Shaping an antibody Fv against bacterial arsenate reductase

The site considered here, on a bacterial arsenate reductase, poses a problem of mixed chemistry. Loops rich in arginine and lysine lie near an acidic helix, with a few nonpolar side chains exposed among the charges. An antibody must complement both kinds of charge while paying the cost of stripping water from them.

The target sequence is: MTAEPVIIWHNPRCSKSRGALKILEERGVPHEVRLYLENPPSVAEIEDVMAKLGITDPRQMMRKKEPEYRELGLQDADRAQLIRAMAEHPRLIERPILIREDRAIIARPPELAEDFLAA

The starting Fv is: VH: QVQLVQSGAEVKKPGASVKVSCKASGYTFTKHFINWVRQAPGQGLEWMGWIYPKSGTTNYAQKVQGRVTMTADTSTSTAYMDLRSLRSDDTAVYYCARSYSDDGFYYYYFMDVWGQGTTVTVSS VL: DIVMTQTPLSLSVTPGQPASISCKSSQSLQEGDDPIELYWYLQKPGQPPQLLIYEVSNRFSGVPDRFSGSGSGTDFTLKISRVEAEDVGIYYCMQGLETPLTFGQGTKVEIK

This is the structural model for those sequences.
Amino acid sequence: MTAEPVIIWHNPRCSKSRGALKILEERGVPHEVRLYLENPPSVAEIEDVMAKLGITDPRQMMRKKEPEYRELGLQDADRAQLIRAMAEHPRLIERPILIREDRAIIARPPELAEDFLAA
Amino acid sequence: QVQLVQSGAEVKKPGASVKVSCKASGYTFTKHFINWVRQAPGQGLEWMGWIYPKSGTTNYAQKVQGRVTMTADTSTSTAYMDLRSLRSDDTAVYYCARSYSDDGFYYYYFMDVWGQGTTVTVSS
Amino acid sequence: DIVMTQTPLSLSVTPGQPASISCKSSQSLQEGDDPIELYWYLQKPGQPPQLLIYEVSNRFSGVPDRFSGSGSGTDFTLKISRVEAEDVGIYYCMQGLETPLTFGQGTKVEIK
């Protein structure tokens, strides 16, 4: 229940992701940065994050305008296929994602990180 | 119908404060940011800040930082903008505008519904 | 802050003729594969602004197809293929990449 770090699934080329990280840093919040494009999450990790986000539809955490979404035919894919696609093609994952204990959010805009930290 | 209705025109003296209200209807108030944008006579649009009504989190433009307070009352679906230490160059029409949101999952910065505007005149 | 610069600041257009408005940002609005946060608003006389175009080129609901947007990087354009009397007003571009949200100076479009 104490000081578990916030995990941030981070893309340093994304202004929203940098903004969320800056909030964690300025607040002095213990955190760990996951460069998920270089170290992709597993299917199990994605399922865990979906539960913490409170979602059942993988599309709610996906970048549906990403070219790979159409190229892989994901508009017609089932749940298991979508989750596997995110693991294999992590550019499909919306960012940043903040994770702590049993909760997660997509911090877009980054200031939602402040609500997340206050909970 | 999604609607933002603002309080009426105000005339103030330099050094006073003004509080403009913006009552929302026709949508879930806590699933959208409220922006405040002002327009001085004959001038363009100037973003002043936004508030997230669910939490009260705000982001203020640097030019008004320290003089502005934005609040939201979720029980009445009403946002407020309080501007203090008024100067003559604060004379403007003040608009509230809601940011687009994908049912509270994604929040966007663009504004799809605007209030009618509130004229604030600051003169000695 | 991202500065948005519009040209021209004023246009007088013969009815039925095209109009074109340029908007330039002080830095690129492209961030990888994210949609470009460049927007166009119209403020008709005596009215609040209304959204015309979102994310460079998408017409908002109810916006006639004579309006089109294009551009990338720092250089964006709004075109009206045939100007009508109801198109009179001041057009603003806006960037939504980062706060503070910033508008261009506006382009006043009039019928001559």

All structures and changes in binding described here are computed, not measured. Residues are numbered sequentially along each chain, without an antibody numbering scheme. Each design is made from, and compared with, the best so far, called the incumbent.

At the start, heavy-chain aromatic residues gather around target Pro109 and Leu112, while heavy-chain Asn59 and Ser55 hydrogen-bond to target Glu111 and Asp115. Light-chain carboxylates face the target's basic residues.

Changing heavy-chain Ser55 to Tyr and light-chain Glu55 to Tyr reduces predicted binding. In the incumbent, the serine hydrogen-bonds to target Asp115 and the glutamate forms a salt bridge with target Lys65. The variant cannot be placed reliably on the target, so crowding at the first position and lost charge at the second are only possible causes.

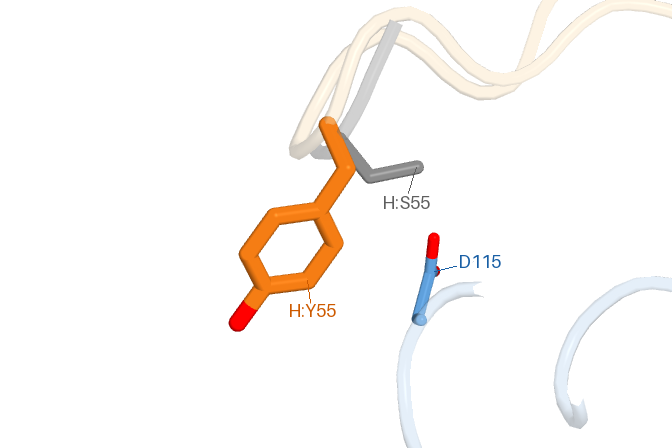
Heavy-chain Ser55 to Tyr near target Asp115, with the variant laid onto the earlier pose; the old side chain is gray, the new one orange and the target's residues blue. Only one of the repeated predictions is pictured each time, with dashes for its possible hydrogen bonds; the discussion ignores those that don't recur across predictions.

Heavy-chain Tyr107 to Asp also reduces predicted binding. This CDR-H3 tyrosine lies against target Pro109 and Leu112. No dependable structure emerges for the variant, but a short, strongly hydrated carboxylate is probably a poor replacement for a ring on nonpolar surface.

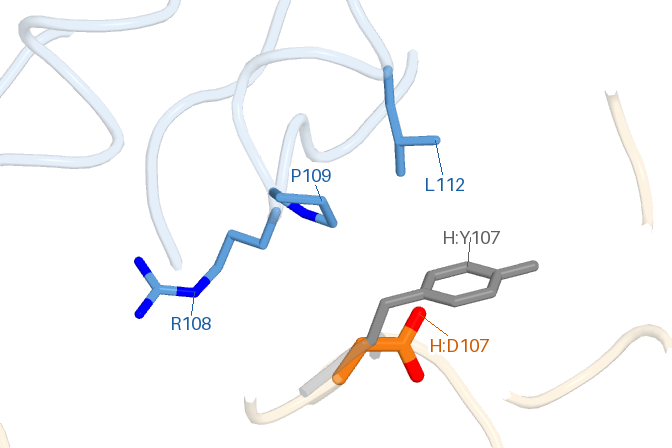
Heavy-chain Tyr107 to Asp, with target Arg108, Pro109 and Leu112.

With heavy-chain Thr57 to Leu and Tyr109 to Arg, predicted binding is improved. The threonine only grazes the acidic helix, whereas leucine rests against target Glu111 and Asp115. The arginine gives up the tyrosine's contact with target Pro109 for a salt bridge to Glu111. Added packing, charge pairing or both may outweigh the loss of a hydrogen bond from the backbone of light-chain Leu97 to target Lys16. Both substitutions are carried forward.

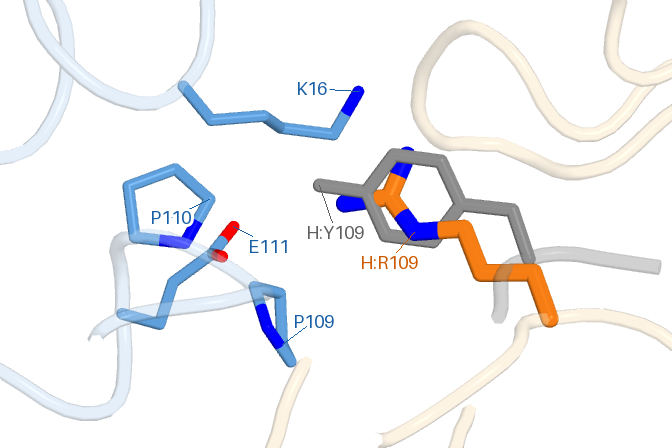
Heavy-chain Tyr109 to Arg, with target Lys16, Pro109, Pro110 and Glu111.

Heavy-chain Phe105 to Arg reduces predicted binding relative to this new incumbent. Phenylalanine lies against target Ile55 and Gln60, while arginine keeps only Gln60 and finds no acidic partner, which suggests that packing is surrendered without compensation. Light-chain Asp33 also loses its hydrogen bond and salt bridge to target Arg63.

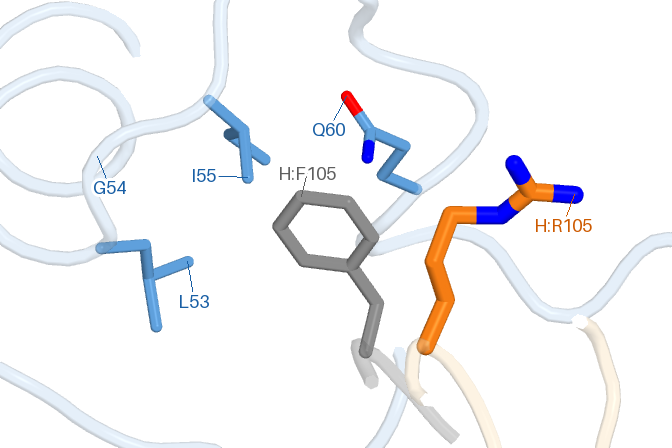
Heavy-chain Phe105 to Arg, with target Leu53, Gly54, Ile55 and Gln60.

Pairing heavy-chain Phe33 to Tyr with Tyr106 to Phe gives reduced predicted binding. In the incumbent, Phe33 covers target Pro109 and Leu112, and Tyr106 meets target Glu94 and Ile106. One ring gains a hydroxyl beside nonpolar surface and the other loses one near a carboxylate. Either could be costly, but the variant's placement is too uncertain to say.

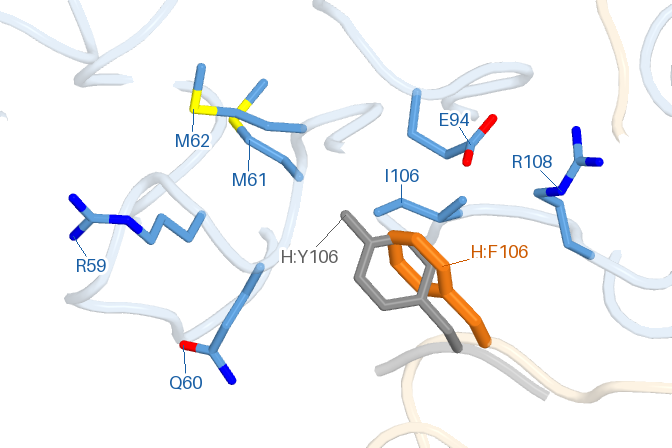
Heavy-chain Tyr106 to Phe, with target residues including Gln60, Glu94, Ile106 and Arg108.

Light-chain Glu31 to Thr leaves predicted binding essentially unchanged. The CDR-L1 glutamate hydrogen-bonds to target Ser15 and pairs with Arg18, whereas threonine merely brushes target Arg13 and Ser15. The glutamate's contacts apparently bring little net benefit, perhaps because a flexible, charged side chain is costly to immobilize and desolvate. The incumbent stands.

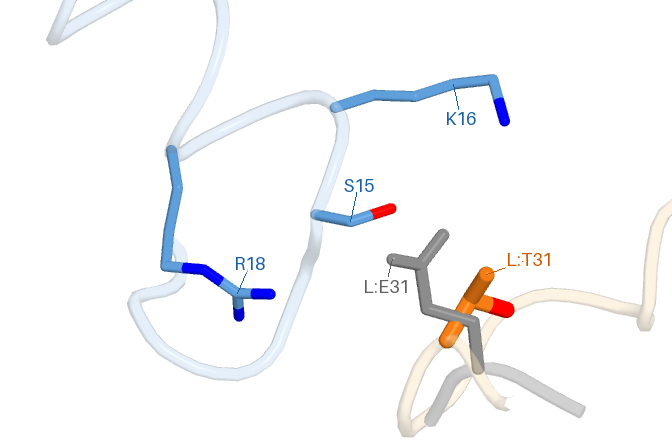
Light-chain Glu31 to Thr, with target Ser15, Lys16 and Arg18.

Heavy-chain Phe33 to Asp together with light-chain Asp33 to Thr greatly reduces predicted binding. The first substitution replaces the ring over target Pro109 and Leu112 with a charge. The second removes a carboxylate paired with target Arg63, Arg91 and Arg95, though also close to Glu66. Packing and charge complementarity plausibly both suffer, but there is no trustworthy model of the new complex to confirm it.

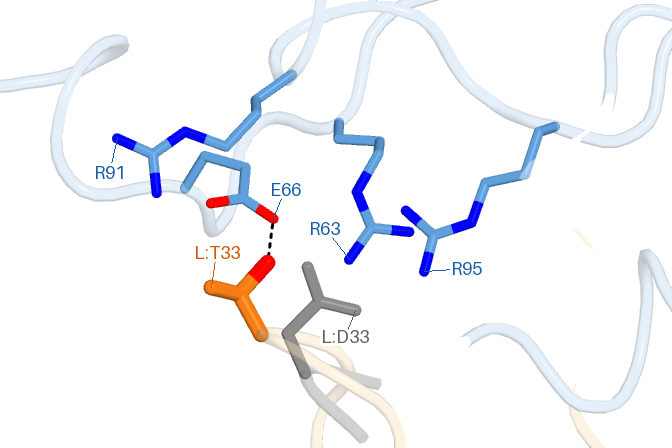
Light-chain Asp33 to Thr, with target Arg63, Glu66, Arg91 and Arg95.

Light-chain Glu31 to Asp improves predicted binding. Shorter by a methylene, aspartate hydrogen-bonds to both the side chain and backbone of target Ser15, and its salt bridge goes to Lys16 instead of Arg18. Since glutamate does no better than threonine, the gain seems to come from where the charge is held. Light-chain Asp33 loses salt bridges to target Arg63 and Arg91, yet this design becomes the incumbent.

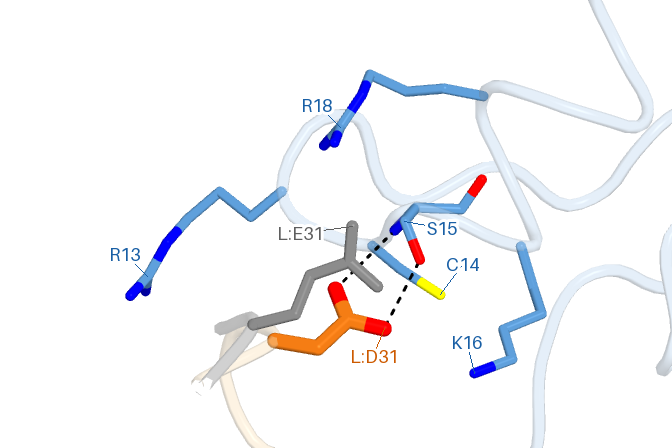
Light-chain Glu31 to Asp, with target Arg13, Cys14, Ser15, Lys16 and Arg18.

After heavy-chain Tyr52 to Trp, predicted binding is about the same. Either ring at this CDR-H2 position rests on target Leu112, so the larger one appears to add little. Elsewhere, gains accompany losses: heavy-chain Tyr106, for instance, trades a hydrogen bond to target Glu94 for one to the Gln60 backbone. Tyrosine is retained at position 52.

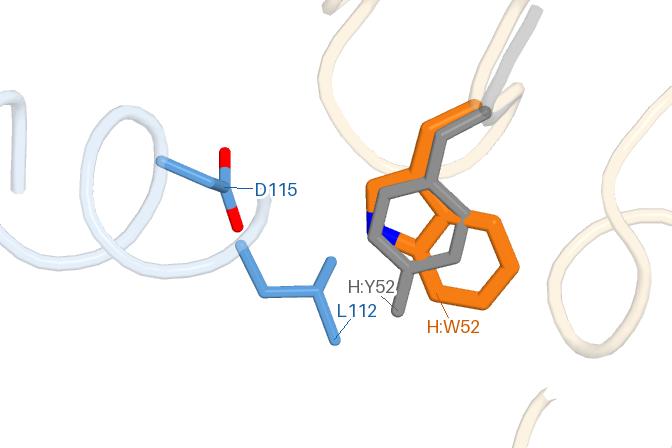
Heavy-chain Tyr52 to Trp, with target Leu112 and Asp115.

Combining heavy-chain Tyr52 to Trp with Phe105 to Arg reduces predicted binding. Tryptophan still covers target Leu112. Arginine keeps the contacts with target Ile55 and Gln60 and adds hydrogen bonds to the backbone of Leu53 and Gly54, but again lacks a countercharge. Heavy-chain Leu57 also loses contact with target Glu114 and Asp115. The single substitutions point to arginine as the likelier cause.

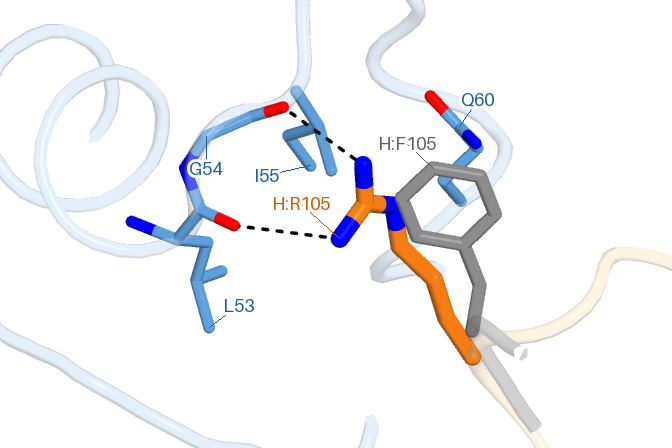
Heavy-chain Phe105 to Arg in the paired design, with target Leu53, Gly54, Ile55 and Gln60.

With heavy-chain Tyr52 to Leu and Leu57 to Ala, predicted binding is sharply reduced. The incumbent's side chains together cover target Glu111, Leu112, Glu114 and Asp115, while their smaller replacements scarcely reach this helix. Neighbouring residues gain some contact, apparently too little to compensate, and light-chain Glu55 loses its salt bridge to target Lys65.

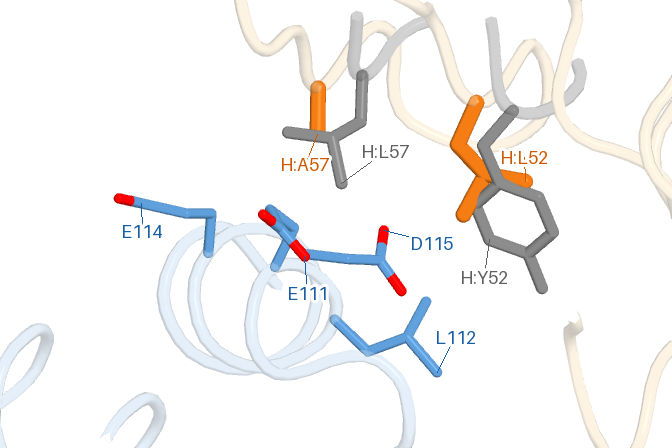
Heavy-chain Leu57 to Ala and Tyr52 to Leu, with target Glu111, Leu112, Glu114 and Asp115.

Heavy-chain Tyr52 to Gly with Leu57 to Arg likewise brings a large reduction in predicted binding. Arginine lies along target Glu114 and Asp115 and forms a salt bridge with the latter, but glycine has no side chain to put against Leu112. Heavy-chain Trp50 and Asn59 also lose their contacts with target Glu111. A new charge pair seemingly cannot replace the close fit of CDR-H2.

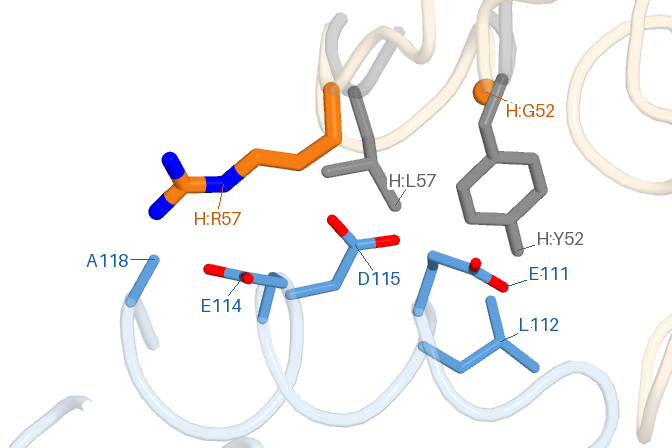
Heavy-chain Leu57 to Arg and Tyr52 to Gly, with target Glu111, Leu112, Glu114, Asp115 and Ala118.

The design carrying heavy-chain Tyr52 to Asn and Ser55 to Ala has reduced predicted binding. Asparagine gains a hydrogen bond to target Asp115 as the serine's is lost, but it does not replace the ring against Leu112. Every design lacking an aromatic residue at heavy-chain position 52 fares worse, which suggests that the ring matters, although each carries a second substitution.

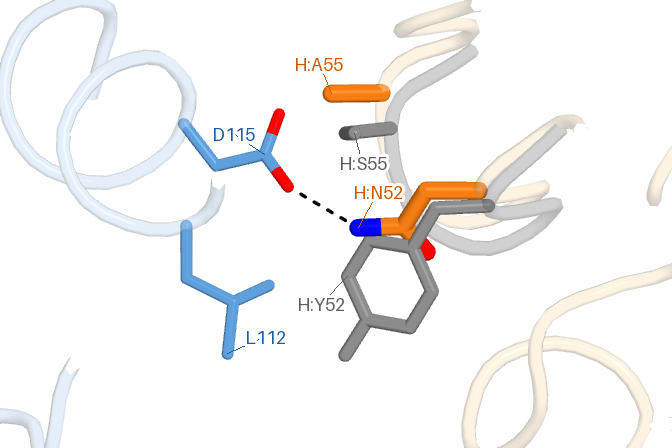
Heavy-chain Tyr52 to Asn and Ser55 to Ala, with target Leu112 and Asp115.

Heavy-chain Phe105 to Arg with Arg109 to Gly improves predicted binding. Glycine forfeits the salt bridge to target Glu111. Arg105, however, leaves the phenylalanine's site by target Ile55, pairs with Glu94, lies against Ile106 and Arg108, and hydrogen-bonds to the backbone of Gln60 and Met62. Heavy-chain Tyr106 shifts from target Glu94 to Arg108 and Pro109. Because Arg105 is unfavourable in the earlier designs, a reasonable inference is that glycine lets CDR-H3 rearrange into a better fit. Both substitutions pass into the incumbent.

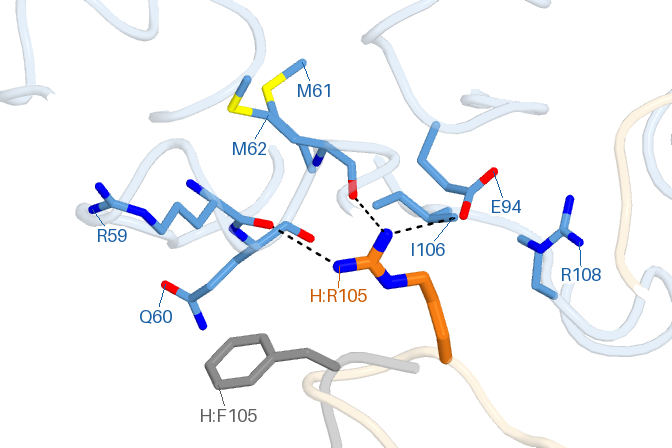
Heavy-chain Phe105 to Arg, with the old binder laid onto the new pose, among target residues including Gln60, Met62, Glu94, Ile106 and Arg108.

Changing heavy-chain Tyr108 to Val improves predicted binding further. Both side chains touch target Pro109, so the direct contact does not explain the gain. The compact valine may let its neighbours settle: heavy-chain Trp50 now reaches target Pro109 and heavy-chain Asn59 regains its hydrogen bond to target Glu111, although heavy-chain Tyr106 withdraws from target Arg108 and Pro109. The valine is kept.

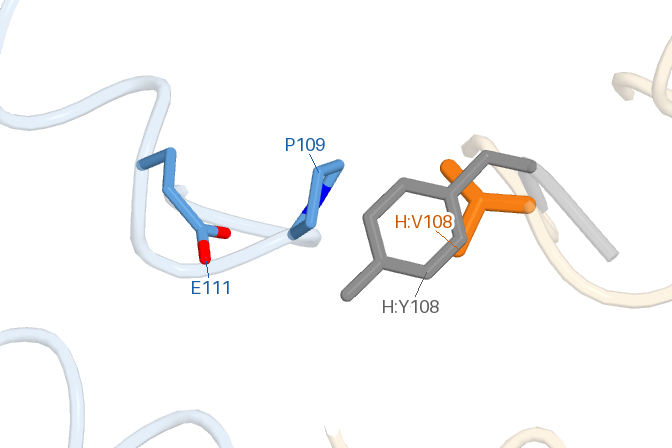
Heavy-chain Tyr108 to Val, with target Pro109 and Glu111.

Heavy-chain Arg105 to Ile makes no appreciable difference to predicted binding. In the incumbent, arginine pairs with target Glu94 and hydrogen-bonds to the backbone of Arg59 and Met62, whereas isoleucine makes only glancing contact with Gln60 and Glu94. Desolvation and repulsion from nearby target Lys64 may cancel what the arginine earns. Its salt bridge is therefore a doubtful explanation for the earlier gain alongside Gly109. The incumbent remains.

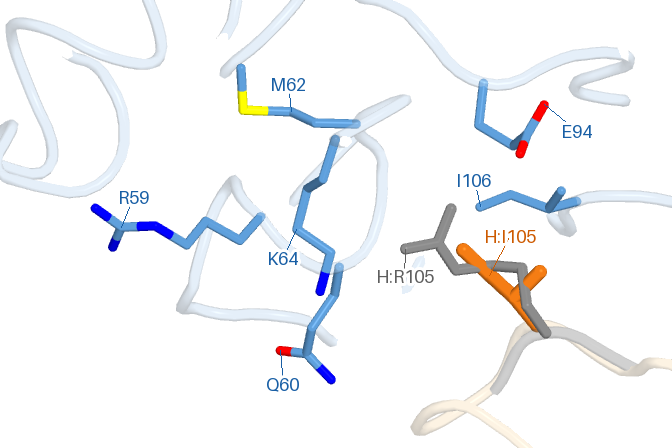
Heavy-chain Arg105 to Ile, with target Arg59, Gln60, Met62, Lys64, Glu94 and Ile106.

The best design overall carries heavy-chain Thr57 to Leu, Phe105 to Arg, Tyr108 to Val and Tyr109 to Gly (by way of Arg), plus light-chain Glu31 to Asp. Its predicted binding is greatly improved over the start, and its interface is modelled with confidence.

Its sequence is: VH: QVQLVQSGAEVKKPGASVKVSCKASGYTFTKHFINWVRQAPGQGLEWMGWIYPKSGLTNYAQKVQGRVTMTADTSTSTAYMDLRSLRSDDTAVYYCARSYSDDGRYYVGFMDVWGQGTTVTVSS VL: DIVMTQTPLSLSVTPGQPASISCKSSQSLQDGDDPIELYWYLQKPGQPPQLLIYEVSNRFSGVPDRFSGSGSGTDFTLKISRVEAEDVGIYYCMQGLETPLTFGQGTKVEIK

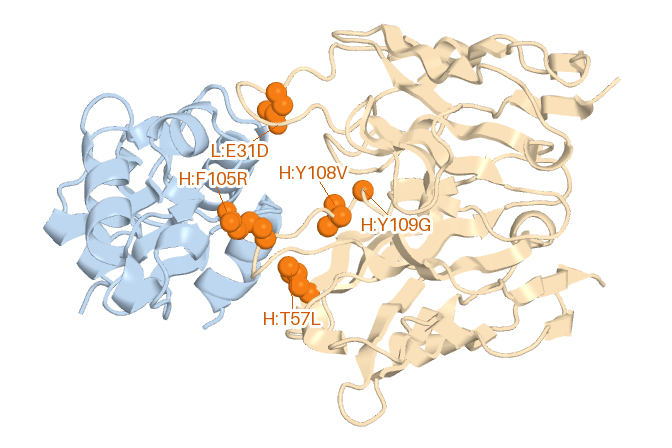
The whole final complex, with the target pale blue, the binder pale orange and the side chains that differ from the start as orange spheres.

Against this target, the predictions favour nonpolar cover for Pro109 and Leu112, supplied by heavy-chain Phe33, Trp50, Tyr52, Tyr106 and Val108. An aromatic ring, either tyrosine or tryptophan, suits heavy-chain position 52, while valine is preferred to tyrosine at 108. Along the target's acidic helix, the favoured arrangement has heavy-chain Leu57 flanked by the small hydrogen-bonding Ser55 and Asn59. With glycine at heavy-chain position 109, position 105 accepts arginine or isoleucine about equally.

Opposite the target's basic residues, the predictions favour light-chain carboxylates: a short one at position 31 for target Ser15 and Lys16, with Asp33, Asp34, Glu37 and Glu55 retained near target Arg63, Arg95, Arg108, Lys16 and Lys65. They argue against placing aspartate on the nonpolar patch, stripping bulk from CDR-H2, putting tyrosine at position 55 of both chains, swapping the ring types at heavy-chain positions 33 and 106, or introducing heavy-chain Arg105 where the loop leaves its charge unpaired.